Researcher: A histidine on a short helix stands out in this site on the target, a eukaryotic peptidyl-prolyl cis-trans isomerase. We start from a 66-residue minibinder.

Target: MYTEESFVENKPPKVMIETSLGTFAVELYWNEAPKTCKNFAELSRRGYYDNTKFHRIIPDFIVQGGDPTATGRGGQSIYGPTFEDEITPLLKHTGAGILSMANAGPNTNGSQFFITLAPTQHLDGKHTIFGRVYSNLAVVQKLGRIPTDKNDRPTQNVIIKRAFIPAIERVQNEEDDDDGDDNDDDEEF

Starting binder: MKNENRIFEFFDDDGELVVKLTLKDGKAKNEYFEGKKVEKFEISAKSFERIKDFLIEYFKNYKEVN

Backbone model:
């Protein structure tokens, strides 16, 4: 019988995020934020993020999701309601596509995360950076353009249909969608 | 007015300036401070108000500057 500890202990490098606007992939920084990456990968594997909303979108700033209640106050980690930050001076919120944990202050990580749409360095030292958008950043940018109300809530639902760990990491399976046999890239975005 | 200039300064718990958000002549920018080093980038003017409201909630210690 396959166990979840065995699967997550292989430190899968990527998680696929299939949304109502398209699919993007994130790369996880296992060396810098191992507990946070384990939490995110395991929640993804368990289907915890499936059918959850990106409940807060601020153009030119962030897209935020990972709350099963969609209130901005929900979500739990695999370790319990909260767990400690994993912050390093090696990682900074320097541009678009940074994957980072939302929180309610020090050591209050649960399940909520955000992806940057622009530099947000005022968040450095206060949020665990645990990955980046690896492919299809254009999908994330599309999320950032969805109209929102005065509370930054999307006016039309944008959901994570599923978050999952791909069976094959860094493989050449992206080569087979064209109209011929001239696809020779194995990591093209 | 059309030439409205808005400047917001946001401070950490030690009173050090961390972010300066500026709207001037229909253009907006963020400036991030790390001691004497500053990094800046442009944002859209329509995003200014939403980012301002986020930063006000996030920092608590801020002021509007003339």
């Amino acid at each position: 019988m396959y166990t979840e500890e065995s699967f997550v202990e292989n430190k899968p490098p990527k998680v696929m995020i299939e949304t109502s606007l398209g699919t993007f992939a994130v790369e996880l920084y296992w060396n810098e934020a191992p507990k946070t990456c384990k939490n995110f990968a395991e929640l993804s594997r368990r289907g915890y993020y499936d059918n959850t909303k990106f409940h807060r979108i601020i153009p030119d700033f962030i897209v935020q999701g990972g709350d099963p209640t969609a209130t901005g106050r929900g979500g739990q980690s695999i370790y319990g309601p909260t767990f400690e930050d994993e912050i390093t001076p090696l990682l900074k919120h320097t541009g678009a596509g940074i994957l980072s944990m939302a929180n309610a202050g020090p050591n209050t990580n649960g399940s909520q995360f955000f992806i940057t749409l622009a530099p947000t360095q005022h968040l450095d030292g206060k949020h665990t950076i645990f990955g980046r958008v690896y492919s299809n950043l254009a999908v994330v940018q599309k999320l950032g353009r969805i109209p929102t109300d005065k509370n930054d809530r999307p006016t039309q639902n944008v959901i994570i249909k599923r978050a999952f760990i791909p069976a094959i990491e860094r493989v050449q399976n992206e080569e087979d969608d064209d109209d011929g046999d001239d696809n020779d890239d194995d990591e093209e975005f | 007015m059309k030439n409205e200039n808005r400047i917001f300064e946001f401070f950490d718990d030690d009173g050090e300036l961390v972010v300066k958000l500026t709207l001037k002549d229909g253009k907006a920018k963020n400036e991030y401070f790390e001691g004497k080093k500053v990094e800046k980038f442009e944002i859209s003017a329509k995003s200014f108000e939403r980012i301002k409201d986020f930063l006000i909630e996030y920092f608590k210690n801020y002021k509007e500057v003339n």

How does the binder meet that histidine?

Modeller: That is target H122, and binder V18, V19, Y32, L55 and F59 all rest against it. Every structure and outcome here is inferred from computation, not measured. Each step is compared with the incumbent, the best design so far.

Researcher: Take F to W at position 41, S to L at position 47 and F to H at position 59. Binder F41 rests on target A118 and P119, S47 hydrogen-bonds to P59 and D60, and F59 touches H122. True or false: predicted binding weakens.

Modeller: True, by a lot. No reliable binding arrangement emerges. Leucine cannot make serine's side-chain hydrogen bonds, but any of the three substitutions could be responsible.

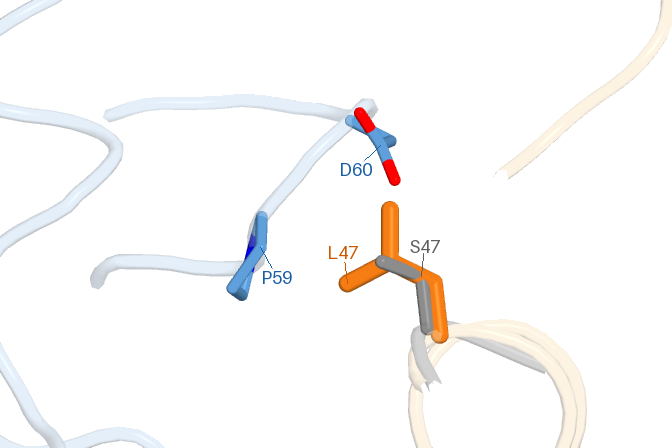
S to L at position 47 near target P59 and D60, laid onto the earlier design's pose, with the old side chain gray, the new orange and target residues blue. The close-ups each come from a single predicted structure, whose polar contacts are dashed; some don't hold up in repeat predictions, and the text doesn't count them.

Researcher: What is the net effect of E to Q at position 39? This strand residue hydrogen-bonds to target Q121.

Modeller: A net gain in predicted binding, making this the incumbent. Q39 keeps that bond and adds packing against target P119. A neutral amide probably sits more comfortably than a charge beside the proline ring.

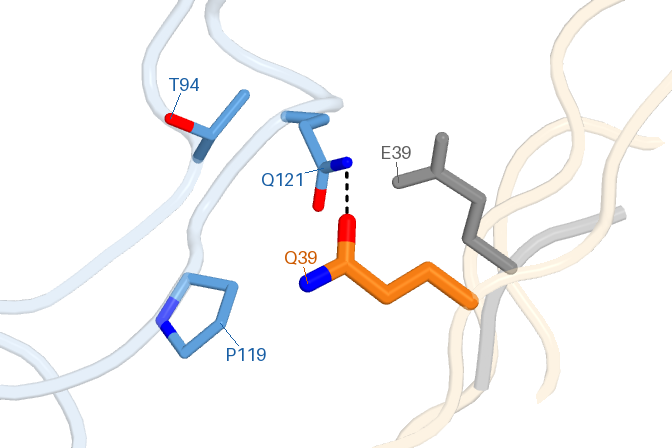
E to Q at position 39, with target T94, P119 and Q121.

Researcher: Binder Y32 lies along target P119 to H122, bonding to the P119 backbone. S47 holds P59 and D60, while R50 bonds to the K150 backbone and pairs with D152. What do you expect from Y to L at position 32, S to T at position 47 and R to P at position 50?

Modeller: Probably much weaker binding, with no dependable placement. Proline removes the charge and may distort the binder's helix, though its share cannot be separated out.

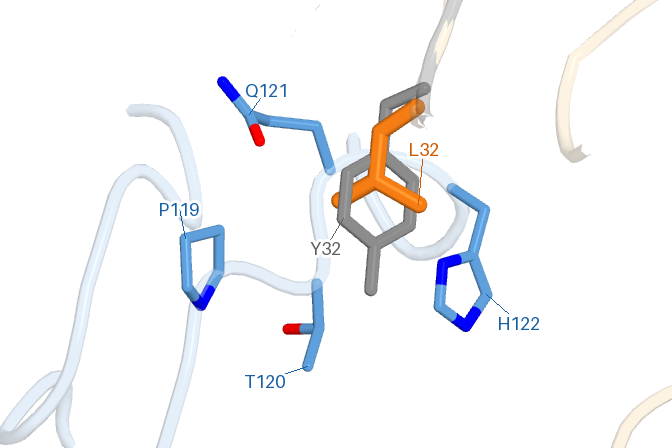
Y to L at position 32, with target P119, T120, Q121 and H122.

Researcher: Does Q to M at position 39 make the binder stickier? The glutamine touches target P119 and bonds to Q121.

Modeller: No, it is predicted to be about equally sticky, so Q39 stays. Methionine packs against Q121, while binder Y58 loses touch with H122. Packing may compensate for the missing hydrogen bond.

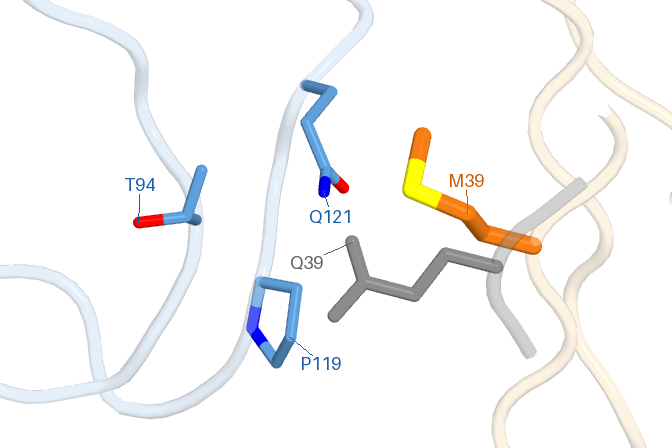
Q to M at position 39, with target T94, P119 and Q121.

Researcher: Binder S44, in a loop, bonds to target D60 through both backbone and side chain. True or false: S to R at position 44 weakens binding.

Modeller: True, the predicted loss is large, and the complex becomes uncertain. Although arginine could pair with aspartate, it may be too long for such a close approach.

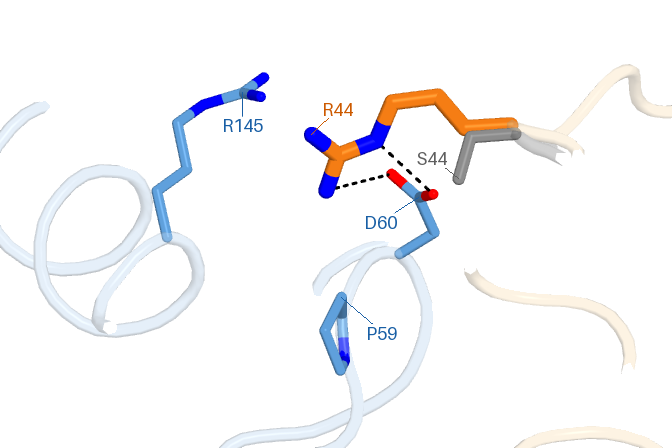
S to R at position 44, with target P59, D60 and R145.

Researcher: Consider F to M at position 41, S to A at position 47 and I to M at position 56. F41 covers target A118 and P119, S47 bonds to P59 and D60, and I56 has no consistent contact. What is the net effect?

Modeller: A large predicted loss, without a convincing complex. Removing the serine hydroxyl is a plausible cause, but no substitution is isolated.

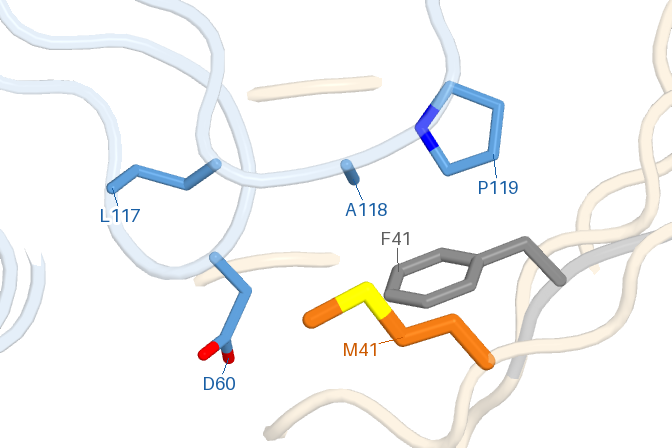
F to M at position 41, with target D60, L117, A118 and P119.

Researcher: What would R to N at position 50 do alone? The arginine reaches from the binder's helix to target D152 and the K150 backbone.

Modeller: Probably weaken binding sharply. The binder finds no trustworthy placement. Asparagine is neutral and likely too short to reach that loop.

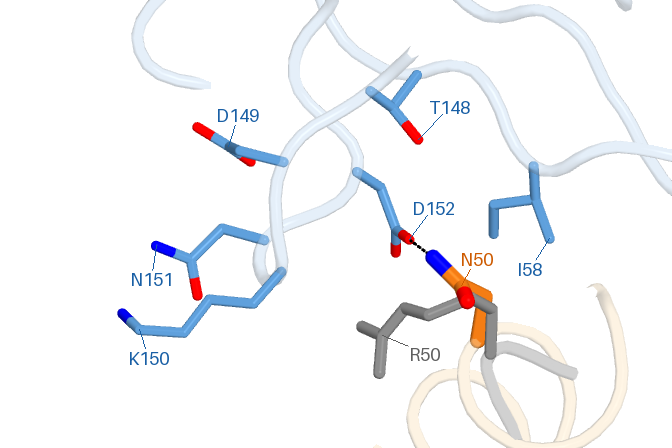
R to N at position 50, with target I58 and T148 to D152.

Researcher: Does R to G at position 50, replacing the same link to K150 and D152, make it stickier?

Modeller: No, far less sticky in the prediction, with the docking unresolved. Glycine offers no side chain to the loop and may also loosen the helix.

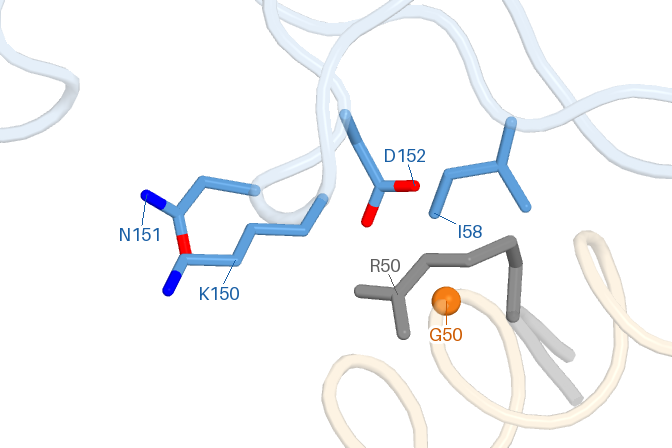
R to G at position 50, with target I58, K150, N151 and D152.

Researcher: Now combine E to R at position 34, I to M at position 43 and R to N at position 50. Binder E34 pairs with target K92, I43 touches D60, and R50 holds K150 and D152. True or false: binding weakens.

Modeller: True, it is predicted to fall steeply, leaving no credible arrangement. N50 does that alone, so we learn only that the other substitutions do not rescue it.

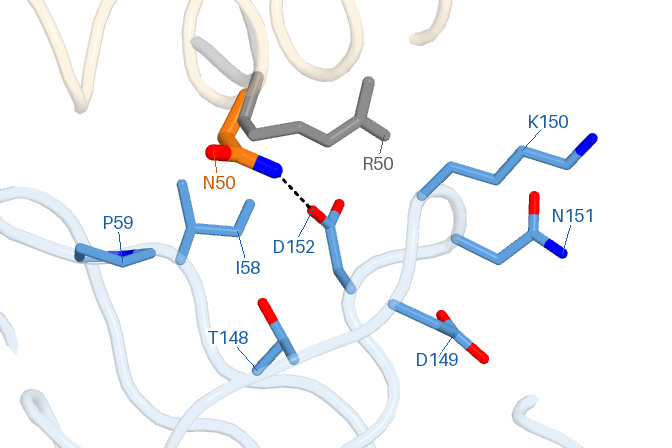
R to N at position 50, with target I58, P59 and T148 to D152.

Researcher: What is the net effect of R to Y at position 50, again replacing the partner of target K150 and D152?

Modeller: A large computed loss, with no settled complex. Tyrosine is big and can donate a hydrogen bond, which suggests that bulk cannot replace arginine's charged, flexible reach.

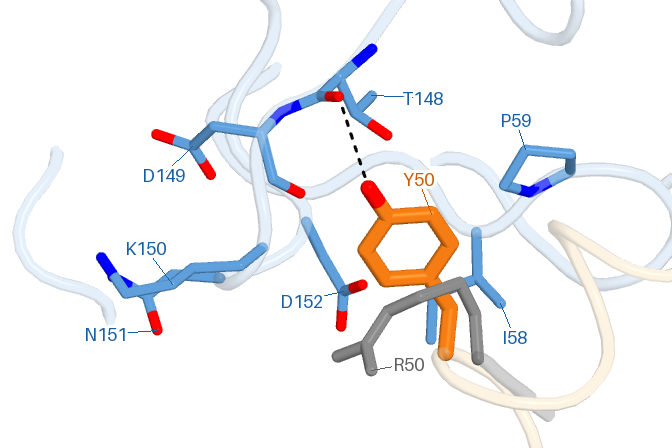
R to Y at position 50, with target I58, P59 and T148 to D152.

Researcher: Binder Q39 contacts target P119 and Q121, and E57 grazes R56. Y58 lies against H122, L123, K126 and H127, bonding to H127. What do you expect from Q to R at position 39, E to D at position 57 and Y to V at position 58?

Modeller: Probably much weaker binding, and its geometry is unclear. Valine can match neither tyrosine's broad coverage nor its hydrogen bond, though the other substitutions may contribute.

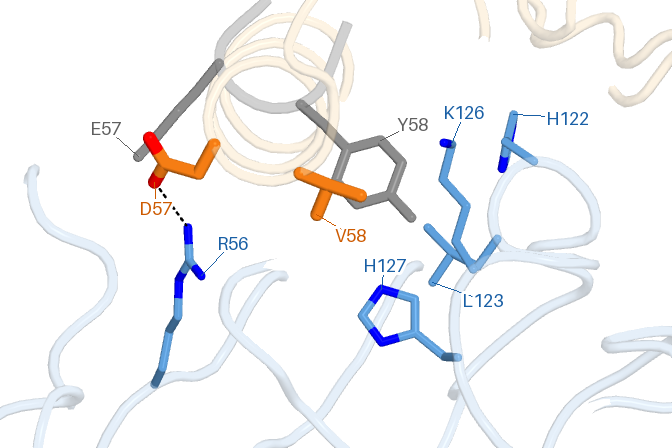
Y to V at position 58 and E to D at position 57, with target R56, H122, L123, K126 and H127.

Researcher: Do F to V at position 41, I to H at position 43 and F to L at position 54 make it stickier? F41 meets target A118 and P119, I43 meets D60, and F54 sits on R56, I58 and F61.

Modeller: No, much less sticky as modelled, with no reliable fit. Losing two aromatic rings may leave the interface underfilled, but the individual effects are unknown.

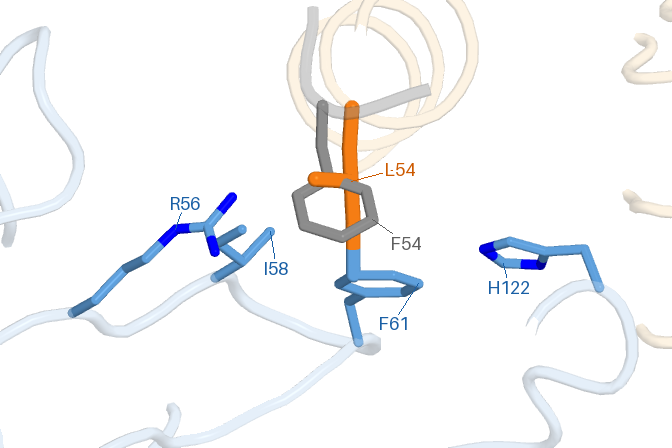
F to L at position 54, with target R56, I58, F61 and H122.

Researcher: Take K to N at position 2, N to Q at position 30 and Y to I at position 32. Neither K2 nor N30 steadily touches the target, while Y32 spans P119 to H122 and bonds to the P119 backbone. True or false: binding weakens.

Modeller: False, it is predicted to become far stronger, and all three substitutions enter the incumbent. I32 packs on target P119, T120 and Q121, Q30 brushes H122, and N2 stays clear. Binder E34 gains contact with Q121, while V18 and L55 lose their packing on H122 and S44 loses its side-chain bond to D60. Isoleucine suits strands and may seat this one better, but the contacts do not clearly explain the gain, and credit belongs to the set.

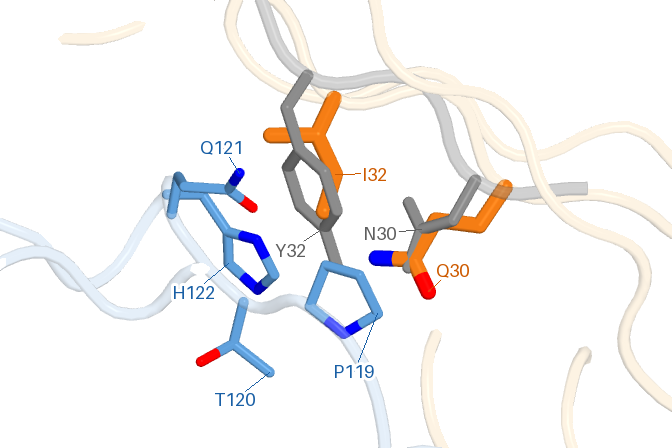
Y to I at position 32 and N to Q at position 30, with target P119, T120, Q121 and H122.

Researcher: What is the net effect of F to K at position 41, R to K at position 50 and L to F at position 55? F41 covers target A118 and P119, R50 holds K150 and D152, and L55 only skims H122.

Modeller: A large predicted loss, despite new contacts. K41 touches A118 and bonds to the D60 backbone, but leaves P119. K50 keeps the D152 salt bridge, touches P59, and bonds to T148 and the D149 backbone instead of K150. F55 packs on F61 and H122. Putting a charge on a nonpolar patch may be costly, but the cause is not isolated.

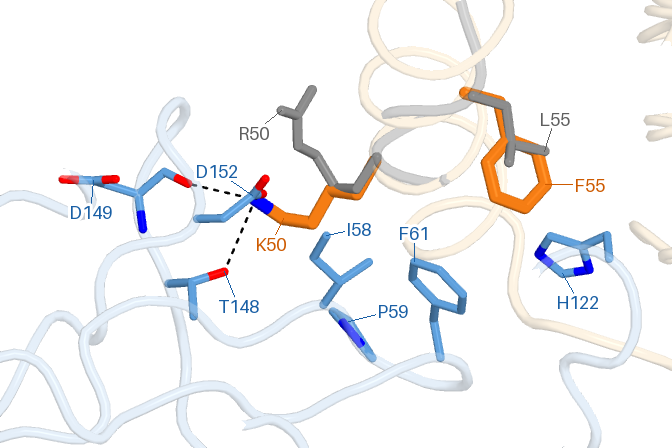
R to K at position 50 and L to F at position 55, with target I58, P59, F61, H122, T148, D149 and D152.

Researcher: What would F to L at position 41 do to binding, given the ring's contact with target A118 and P119?

Modeller: Probably next to nothing, so F41 stays. Leucine keeps P119 but loses A118, and binder I32 gains contact with H122. Nonpolar cover of the proline seems sufficient without an aromatic ring.

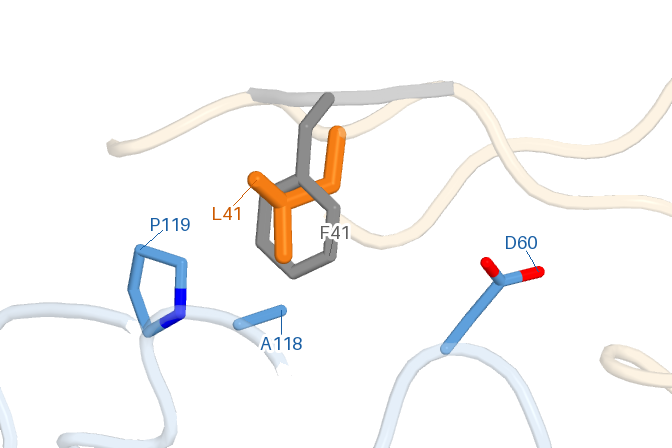
F to L at position 41, with target D60, A118 and P119.

Researcher: Which design is best overall?

Modeller: The one carrying N2, Q30, I32 and Q39. It is predicted to bind far better than the start, with a confidently modelled interface.

Final binder: MNNENRIFEFFDDDGELVVKLTLKDGKAKQEIFEGKKVQKFEISAKSFERIKDFLIEYFKNYKEVN

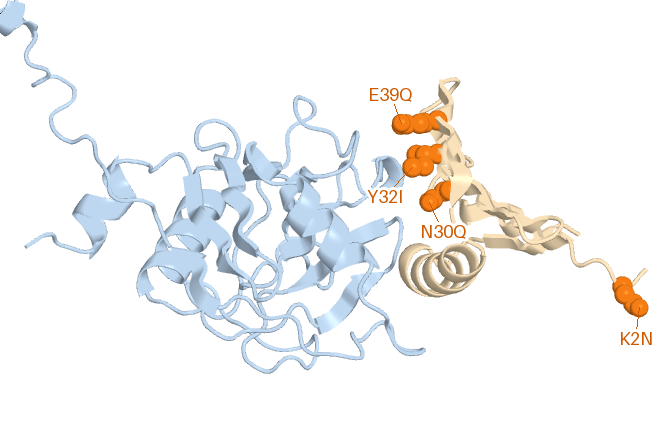
The final complex, with the target pale blue, the binder pale orange and side chains that differ from the start as orange spheres.

Researcher: What does this target want from a binder?

Modeller: The predictions favor arginine at binder position 50, reaching target K150 and D152, and a small residue such as serine at 44, beside D60. Along target A118 to Q121, they favor phenylalanine or leucine at 41, neutral glutamine or methionine at 39, and I32 in company with Q30 and N2.

The best design also keeps S47 bonded to target P59 and D60, F54 on R56, I58 and F61, Y58 against L123, K126 and H127, and V19 and F59 on H122. Evidence for these is weaker, since none changes alone.

The predictions argue against arginine at 44, against asparagine, glycine or tyrosine at 50, and against assuming that extra contacts mean tighter binding.